The target is a DUF3298 domain-containing protein from Flavobacteriaceae, and the sequence used here may cover just one domain of it.

Target sequence: MEYELVISENDTVTKYSYRNLKNEERNMEFSYDKVSKQLVFVFDQFIPSNRTEYLNNEIHKSAFTNYGLKEPYDDGTGPILFNPEYGVLGIGNSYGPDFVYLPNSNLVLTKDVIAELYK

The site spans the target's N-terminal strand, a strand near its C-terminus and the neighbouring loops, which carry several aromatic and acidic side chains. A 92-residue minibinder pairs its first strand with both target strands and rests its first and fourth helices against the loops.

Starting binder: GRRVRIYQVITKNLREIKEGLQELLERYREELPDVDEEEREEAKELIEELEEIIEELEKRDEEDYPGYDWLPVPLKLRKLIRKMPKRLRRRR

Co-folded model of the target and the binder:
């Protein structure tokens, strides 16, 4: 599914707007607070976790950090693989689909990302 | 700002998601009587929203909606679970 990712920033925040080219109801926005180094999605705050960073030069030149809910809930969103230059690479969900965001549609890389997301 | 083309890929099919949501709904219905009286009406409303989400998904077919077109359902679901009383959210 094709999205236009618009990355905009000011001194304190970088915003990642994922715009669905076919359906605006599917748009999503993430915010990264450069000071606190927290990722915000909807009403939830995410911080770096102990999980292993993910580096794959086929996707991006620098590593993705695994983020988890600052205040975990059993049914909450996460984990999230994120890099400030790239944006969100993967999102895990307990009761919904897992999402992967790649420069080209690639099922093999998608499976690799999901494996690393939950590792 | 910088603009980049990106592709979303989904790893669960519609059937698996419907099954998971049905199980969640059953759990919420079974546990609703254990919710504090002050929160019970709000919990009932949220359960009804979950029922509506499931009904919308039941109308869809993988052939009519290749697995990438139903993303608003996950966003609504995240908001719903975030609002659910703590008693119902205790799984982790």
């Amino acid at each position: 599914m094709e999205y236009e990712l618009v990355i905009s920033e000011n001194d304190t925040v970088t915003k990642y707007s994922y715009r669905n080219l076919k359906n605006e109801e599917r748009n999503m926005e993430f915010s990264y607070d450069k000071v606190s180094k927290q990722l915000v999605f909807v009403f939830d705050q995410f911080i770096p976790s102990n999980r292993t960073e993910y580096l794959n030069n086929e996707i991006h030149k620098s590593a993705f950090t695994n983020y988890g809910l600052k205040e975990p809930y059993d049914d909450g969103t996460g984990p999230i693989l994120f890099n400030p230059e790239y944006g969100v690479l993967g999102i895990g969900n307990s009761y919904g689909p897992d999402f992967v965001y790649l420069p080209n549609s690639n099922l093999v890389l998608t499976k690799d990302v999901i494996a690393e997301l939950y590792k | 700002g910088r603009r980049v083309r990106i592709y979303q890929v989904i790893t669960k099919n519609l059937r698996e998601i419907k099954e998971g949501l049905q199980e969640l709904l059953e759990r919420y219905r079974e546990e609703l009587p254990d919710v504090d009286e002050e929160e019970r009406e709000e919990a009932k409303e949220l359960i009804e929203e979950l029922e509506e989400i499931i009904e919308e998904l039941e109308k869809r077919d993988e052939e009519d909606y290749p697995g990438y077109d139903w993303l608003p359902v996950p966003l609504k679901l995240r908001k719903l679970i975030r609002k659910m009383p703590k008693r119902l959210r205790r799984r982790r």

All structures and effects described here come from computation, not from experiment.

Design 1 makes I10P in the starting binder. I10 sits in the loop just after the first strand and lies against target P97 and F99. The mutated binder is predicted to bind the target far more readily. P10 only grazes target P97, but the pose shifts and the strand pairing slides by two residues: binder R2 pairs with target L5 instead of I7, and binder V4 with target Y3. Proline restricts the backbone and has no amide hydrogen to donate, so it may favor this new register. This design becomes the current lead.

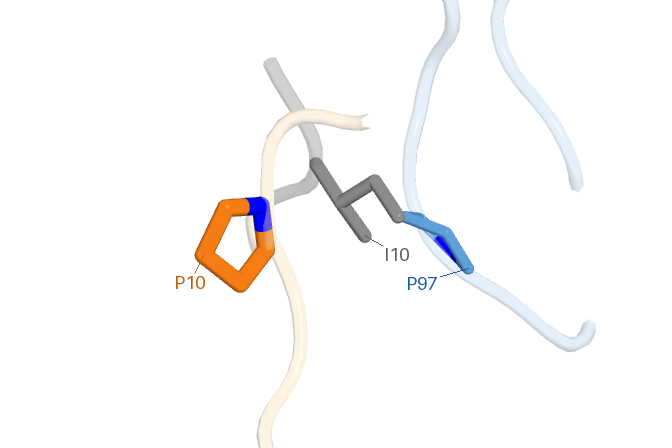
I10P near target P97, with the old binder laid onto the new pose, the old side chain in gray, the new one in orange and the target residue in blue. The close-ups each come from a single predicted structure, whose polar contacts are dashed; the discussion ignores those that don't recur across predictions.

Design 2 adds V4A/Q8K, both in the first strand. V4 pairs with the backbone of target Y3 and nestles among target L5, Y18 and Y101, while Q8 rests on target P97 and F99. In the model, V4A/Q8K appears to impair binding severely. No reliable pose emerges, so new contacts cannot be read. Lost hydrophobic bulk and a charge beside a nonpolar patch are both plausible causes.

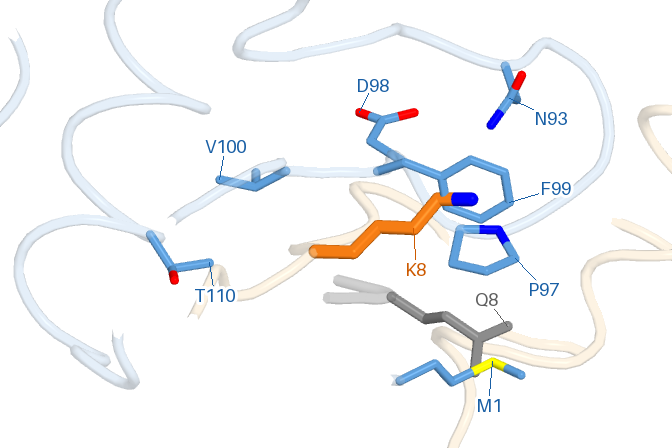
Q8K laid onto the earlier pose, with target residues including P97, D98 and F99.

Design 3 tries T11R in the loop after the strand, where T11 hydrogen-bonds to target D98 and touches target I114. With T11R in place, predicted binding is weaker than for the current lead. R11 forms a salt bridge with target D98 and a hydrogen bond to target Y118, but binder K12 loses its hold on the backbone of target N93 and G96. In this setting, the neighbour's loss may outweigh what arginine adds.

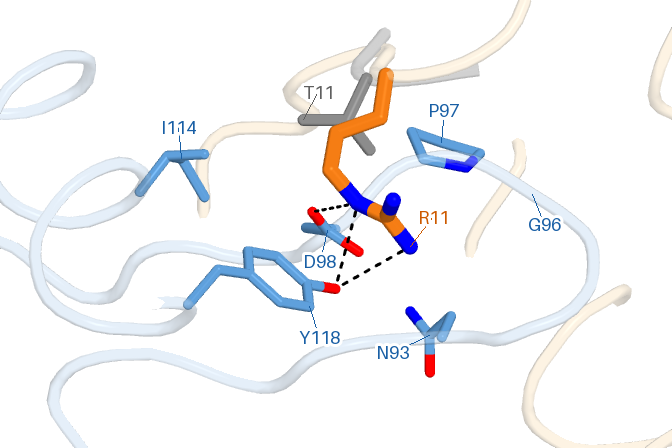
T11R with target N93, G96, P97, D98, I114 and Y118.

Design 4 carries Q8D, changing the strand glutamine that lies over target P97 and F99. In the presence of Q8D, modelled binding appears greatly diminished. D8 touches the same residues, while binder V4 loses target Y18 and binder Y7 loses a hydrogen bond to target S105. A charged group is probably costly to shield from water against proline and phenylalanine.

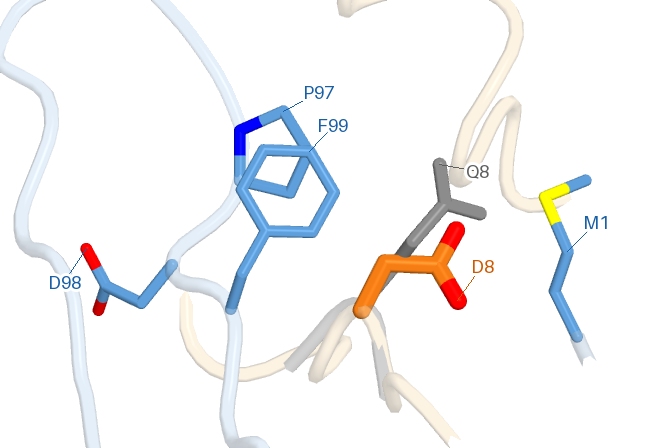
Q8D with target M1, P97, D98 and F99.

Design 5 tests L21F/L75K. L21 in the first helix touches target Y95, and L75 in the fourth touches target M28. The binder is now expected to bind much less readily. F21 still meets target Y95, K75 only brushes target F43, and the strand slips back to its starting register. Putting lysine at a hydrophobic contact is a plausible cause, though this pair does not separate the two mutations.

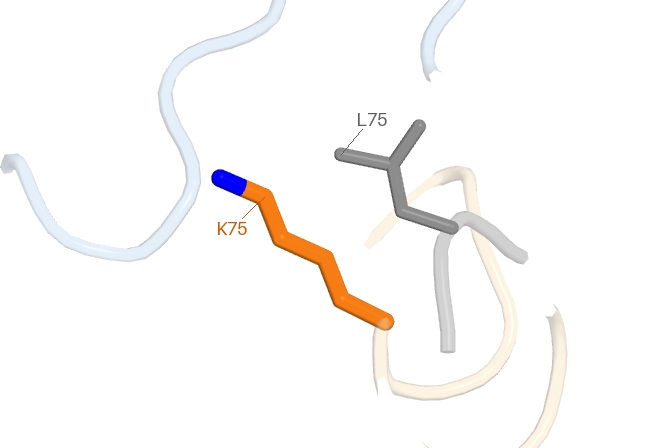
L75K with the old binder laid onto the new pose and no target residue near enough to draw.

Design 6 makes V9T at the end of the strand. V9 pairs with the backbone of target D98 and leans on target T110 and I114. V9T appears to impair predicted binding sharply. T9 keeps target T110, loses I114 and pairs with target V100, as in the starting register. Threonine is close to valine in shape, so the likely problem is a hydroxyl where a methyl group suits the target helix better.

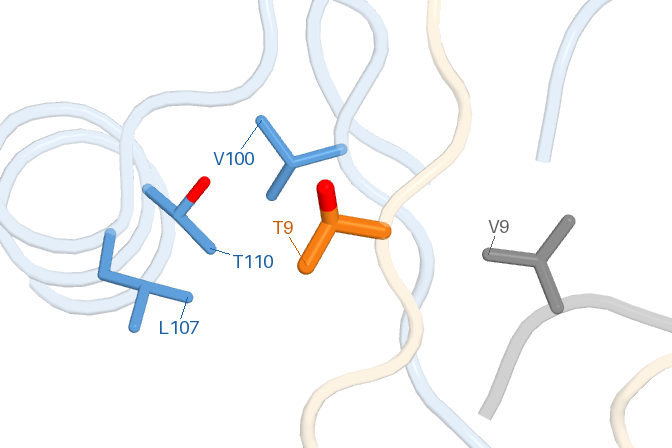
V9T with target V100, L107 and T110, the old binder laid onto the new pose.

Design 7 introduces D69Y in the loop before the fourth helix. D69 touches target M1 and forms a salt bridge with target R26. With D69Y in place, computed binding is far weaker than for the current lead. Y69 finds no lasting partner, and binder L71, P72 and P74 each lose a contact. The charge pair probably helps seat the start of this helix.

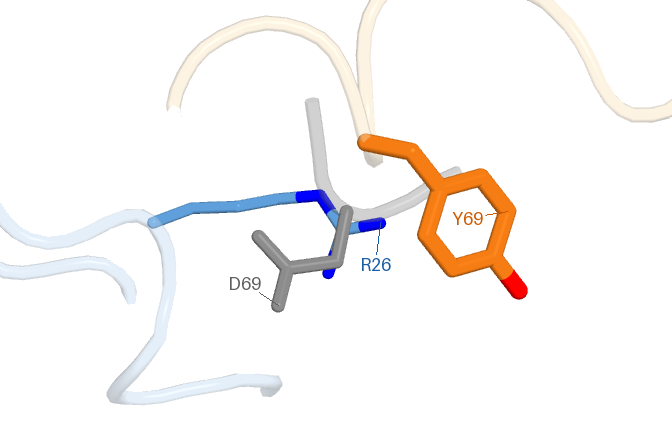
D69Y beside target R26, the old binder laid onto the new pose.

Design 8 tests Q8I/K12R. Q8 rests on target P97 and F99, and loop residue K12 hydrogen-bonds to the backbone of target N93 and G96 and forms a salt bridge with target D98. In the presence of both mutations, modelled binding appears diminished. I8 keeps the glutamine's contacts and adds target M1, whereas R12 merely skims target S94. The loss of the lysine's polar bonds could explain the drop, but Q8I may contribute.

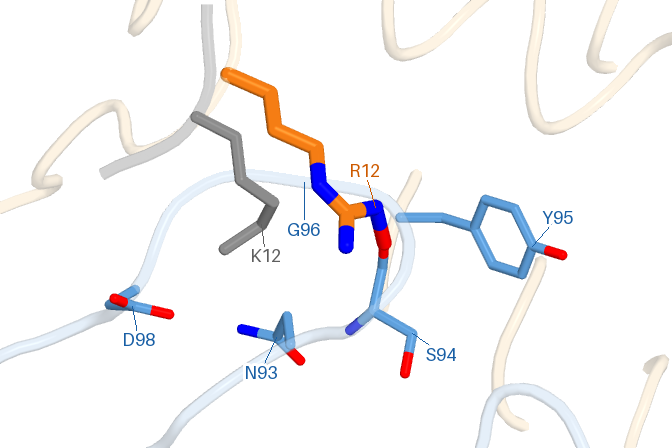
K12R with target N93, S94, Y95, G96 and D98.

Design 9 carries Y7R/Y65I. Strand residue Y7 pairs with target V100, lies against target L102 and hydrogen-bonds to target N104 and S105. Y65 in the third helix touches target P97. The binder is now predicted to bind far less readily. R7 pairs with target L102 as the strand returns to its starting register, and I65 has no consistent contact. Either tyrosine may have helped hold the pose.

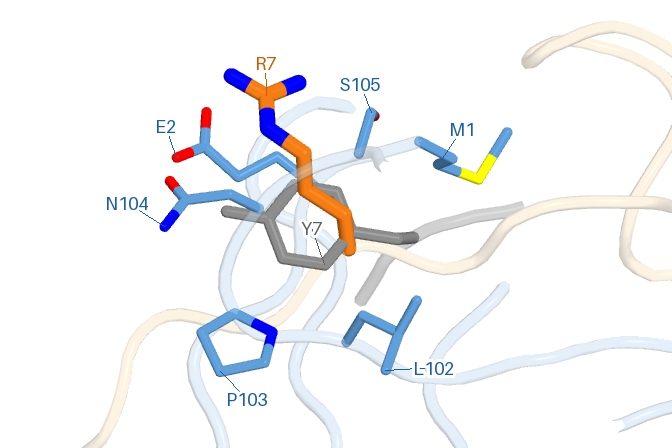
Y7R with target residues including L102, N104 and S105, the old binder laid onto the new pose.

Design 10 places G1E at the binder's N-terminus, where glycine makes only glancing contact with target E4, L5 and V6. G1E appears to impair computed binding greatly. E1 settles on target V6, and the strand again takes up its starting register. Repulsion between the new glutamate and target E4 may disfavor the lead's alignment.

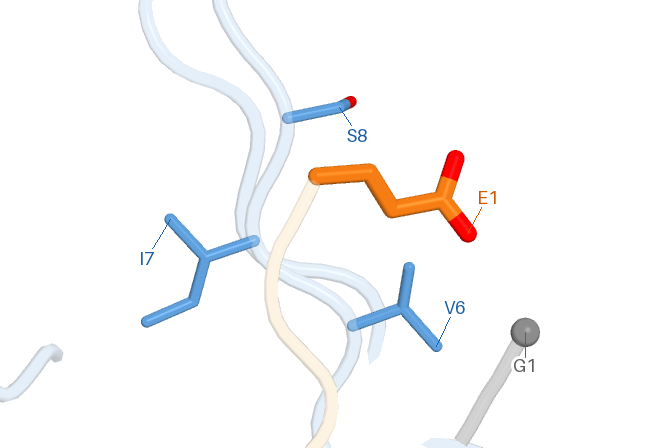
G1E with target V6, I7 and S8, the old binder laid onto the new pose.

Design 11 tries K12L/I81L. K12 makes polar contacts with target N93, G96 and D98, and I81 in the fourth helix sits against target Y73 and D75. With K12L/I81L in place, predicted binding is much weaker than for the current lead. The binder cannot be placed with confidence. Leucine cannot reproduce the lysine's polar bonds, which offers one explanation, but the altered branching at position 81 may matter too.

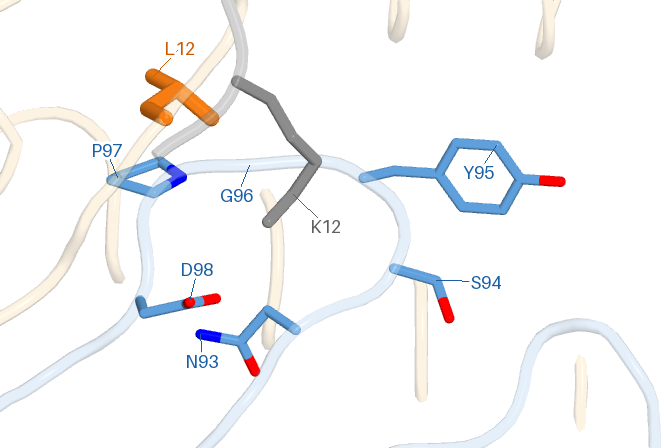
K12L laid onto the earlier pose, with target N93 through D98.

Design 12 makes R5K/R78A. Strand residue R5 forms a salt bridge with target E2 and hydrogen-bonds to target L102 and S105. R78 in the fourth helix touches target F41, V42 and T77 and forms a salt bridge with target D44. In the presence of R5K/R78A, modelled binding appears essentially unaffected. K5 preserves the arginine's contacts, A78 keeps only target V42, and binder R89 picks up target Y73. R78 seems less important than its contacts suggest. The current lead still carries I10P alone.

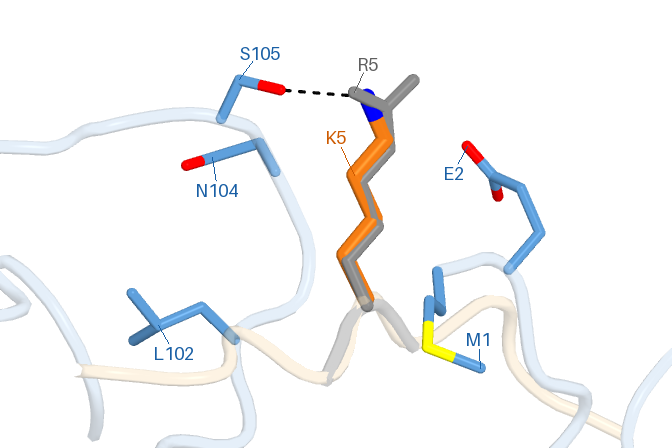
R5K with target M1, E2, L102, N104 and S105.

Design 13 tests V4Y, at the strand valine that sits among target L5, Y18 and Y101. The binder is now expected to bind far less readily. There is no dependable pose to inspect. The space probably fits a compact hydrophobic side chain, with tyrosine too large and the alanine of design 2 possibly too small.

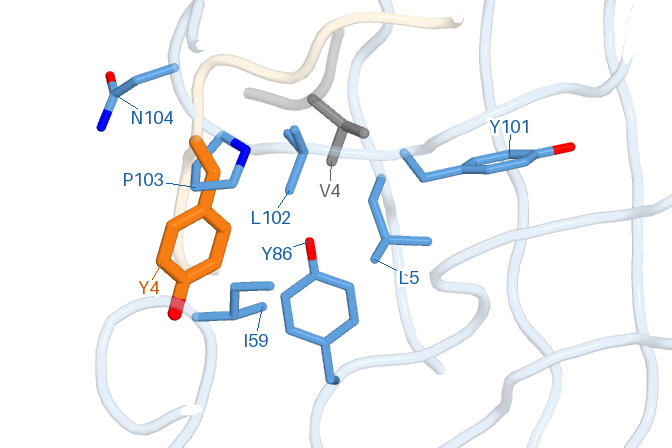
V4Y laid onto the earlier pose, with target residues including L5, Y86 and Y101.

Design 14 carries R5K/P74F. R5 contacts target E2, L102 and S105, and P74 in the fourth helix touches target N93 and F99. R5K/P74F appears to improve predicted binding greatly. K5 retains only its backbone pairing with target L102, while F74 keeps the proline's partners and reaches target F41 and T77. Binder W70 also gains target F99. The phenyl ring plausibly fills a largely hydrophobic hollow, although it is not tested alone. Both mutations join I10P in the current lead.

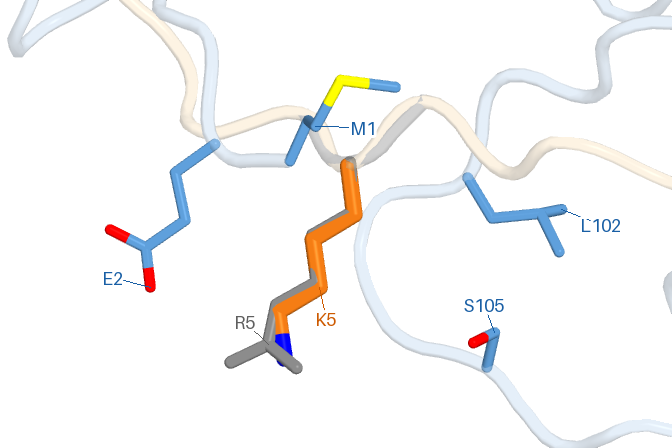
R5K with target M1, E2, L102 and S105.

Design 15 applies K5R/R78Q. K5 pairs with target L102, while R78 lies along target V42, G76 and T77 and hydrogen-bonds to target Y73, D75 and T77. With K5R/R78Q in place, computed binding is about the same as for the current lead. R5 regains target E2 and S105, and Q78 hydrogen-bonds to target T77. Both positions seem tolerant, which indirectly points to F74 as the source of the previous gain. Neither mutation is kept.

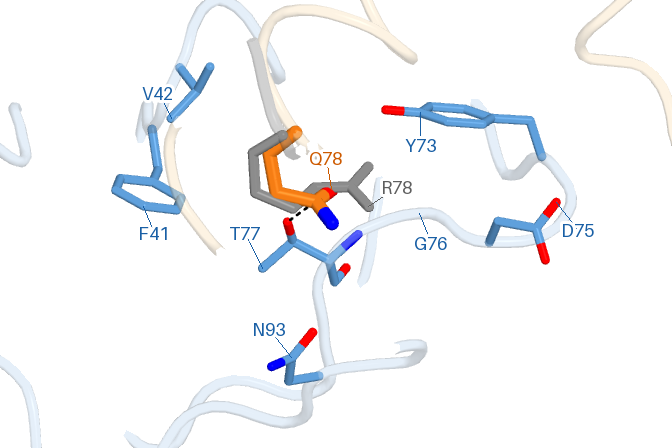
R78Q with target residues including V42, Y73, D75 and T77.

Design 16 makes G1S. In the current lead, the backbone of G1 hydrogen-bonds to target E4. In the presence of G1S, predicted binding appears largely unchanged. S1 both touches and hydrogen-bonds to target E4. A small neutral residue seems acceptable here, consistent with charge being the difficulty for glutamate in design 10. The lead keeps glycine.

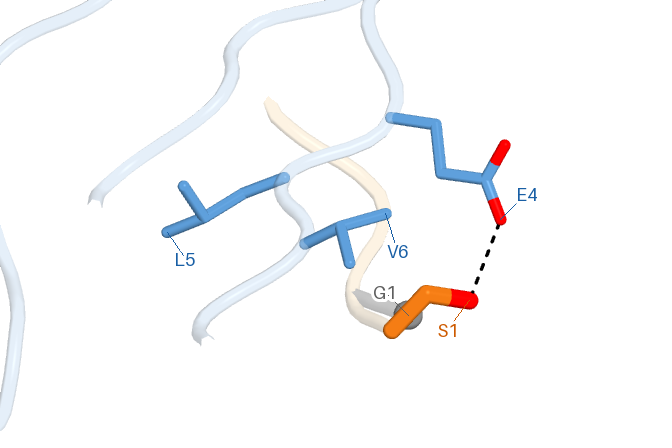
G1S with target E4, L5 and V6.

Design 17 tries F74M/R89K. F74 sits among target F41, T77, N93 and F99, and R89 in the C-terminal tail rests on target Y73. The binder is now predicted to bind less readily. M74 occupies much the same place, trading target T77 for M28, and K89 makes no stable contact. Flexible methionine may suit the aromatic neighbours less well than a ring does, or the tail contact may be missed.

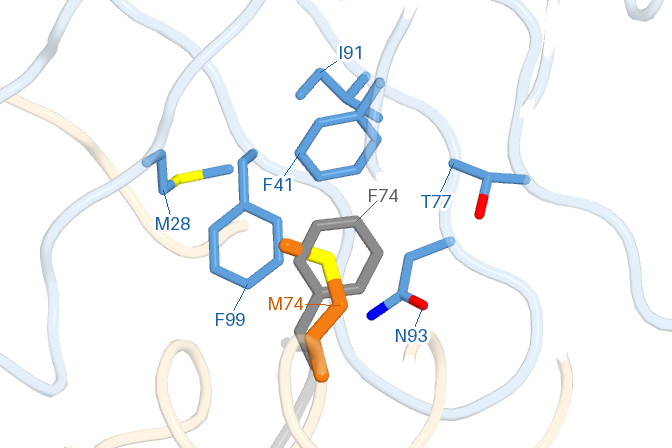
F74M with target M28, F41, T77, I91, N93 and F99.

Design 18 tests L21F/K79M. L21 lies against target Y95, and K79 in the fourth helix scarcely reaches target V42. L21F/K79M appears to have no appreciable effect on modelled binding. F21 stays on target Y95 and M79 meets target F43, but binder I17 and I81 lose target Y95, so gains and losses may cancel. The tolerance of F21 here casts suspicion on L75K in design 5, though the backgrounds differ. The current lead is unchanged.

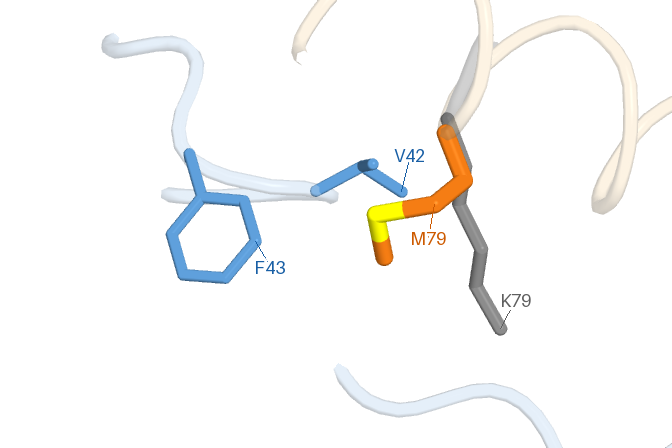
K79M with target V42 and F43.

Design 19 carries T11R/R91P. T11 hydrogen-bonds to target D98 and touches target I114, while tail residue R91 sits loosely by target P72, Y73 and D74. With T11R/R91P in place, predicted binding is stronger than for the current lead. R11 engages target D98 and Y118 as in design 3, but now also bonds to the backbone of target N93, while binder K12 switches to the backbone of target S94. P91 hardly touches the target, yet binder R89 gains a backbone pairing with target D74. Proline may steady the tail, and the rearranged loop may accommodate arginine better. Since T11R alone fared worse on an earlier lead, the gain seems to depend on its partner or its background. Both mutations are kept.

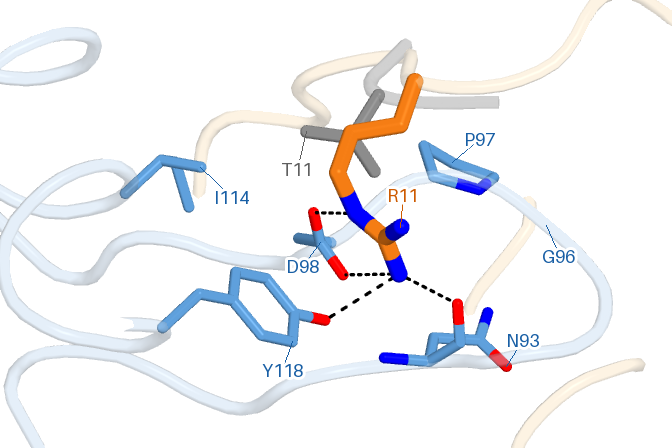
T11R with target N93, G96, P97, D98, I114 and Y118.

Design 19 is the best overall, differing from the start by R5K/I10P/T11R/P74F/R91P. Its interface is modelled with confidence, and its predicted binding is far stronger than that of the starting binder.

Final binder: GRRVKIYQVPRKNLREIKEGLQELLERYREELPDVDEEEREEAKELIEELEEIIEELEKRDEEDYPGYDWLPVFLKLRKLIRKMPKRLRRPR

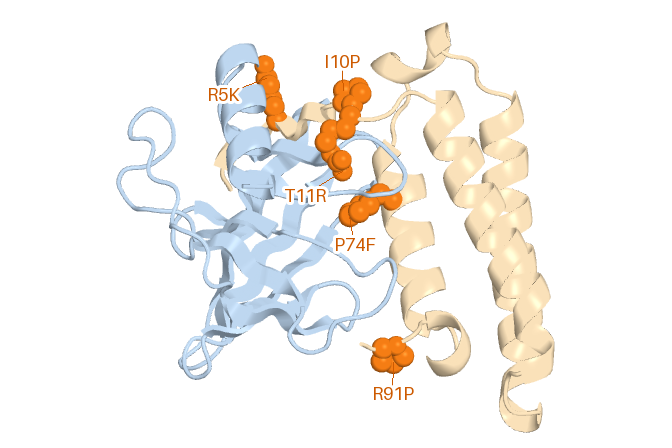
The whole final complex, with the target in pale blue, the binder in pale orange and the side chains that differ from the start as orange spheres.

Against this target, the predictions favor a binder strand held in the register that comes with P10, pairing with target M1, Y3 and L5 on one side and D98, V100 and L102 on the other. Along that strand they favor compact hydrophobic valines at positions 4 and 9 and neutral glutamine at 8. Tyrosine at 7, reaching target L102 and S105, also looks valuable, though it is changed only in a pair. In the following loop, the best design uses R11 and K12 to engage target D98, Y118 and the backbone of N93 and S94.

On the binder's helical side, the predictions favor aspartate at 69 facing target R26 and, on the evidence of paired mutations, an aromatic ring at 74 among target F41 and F99 and a hydrophobic residue at 75 beside target M28. The tail of the best design, with proline at 91, lies along target P72 to D74. Binder positions 5, 21, 78 and 79 appear to allow some variation. The changes to avoid are an acid at binder position 1 or 8, a bulky ring at 4, a polar group at 9, loss of the salt bridge at 69 and probably replacement of K12. Every design that returns the strand to its starting register is predicted to bind far more weakly.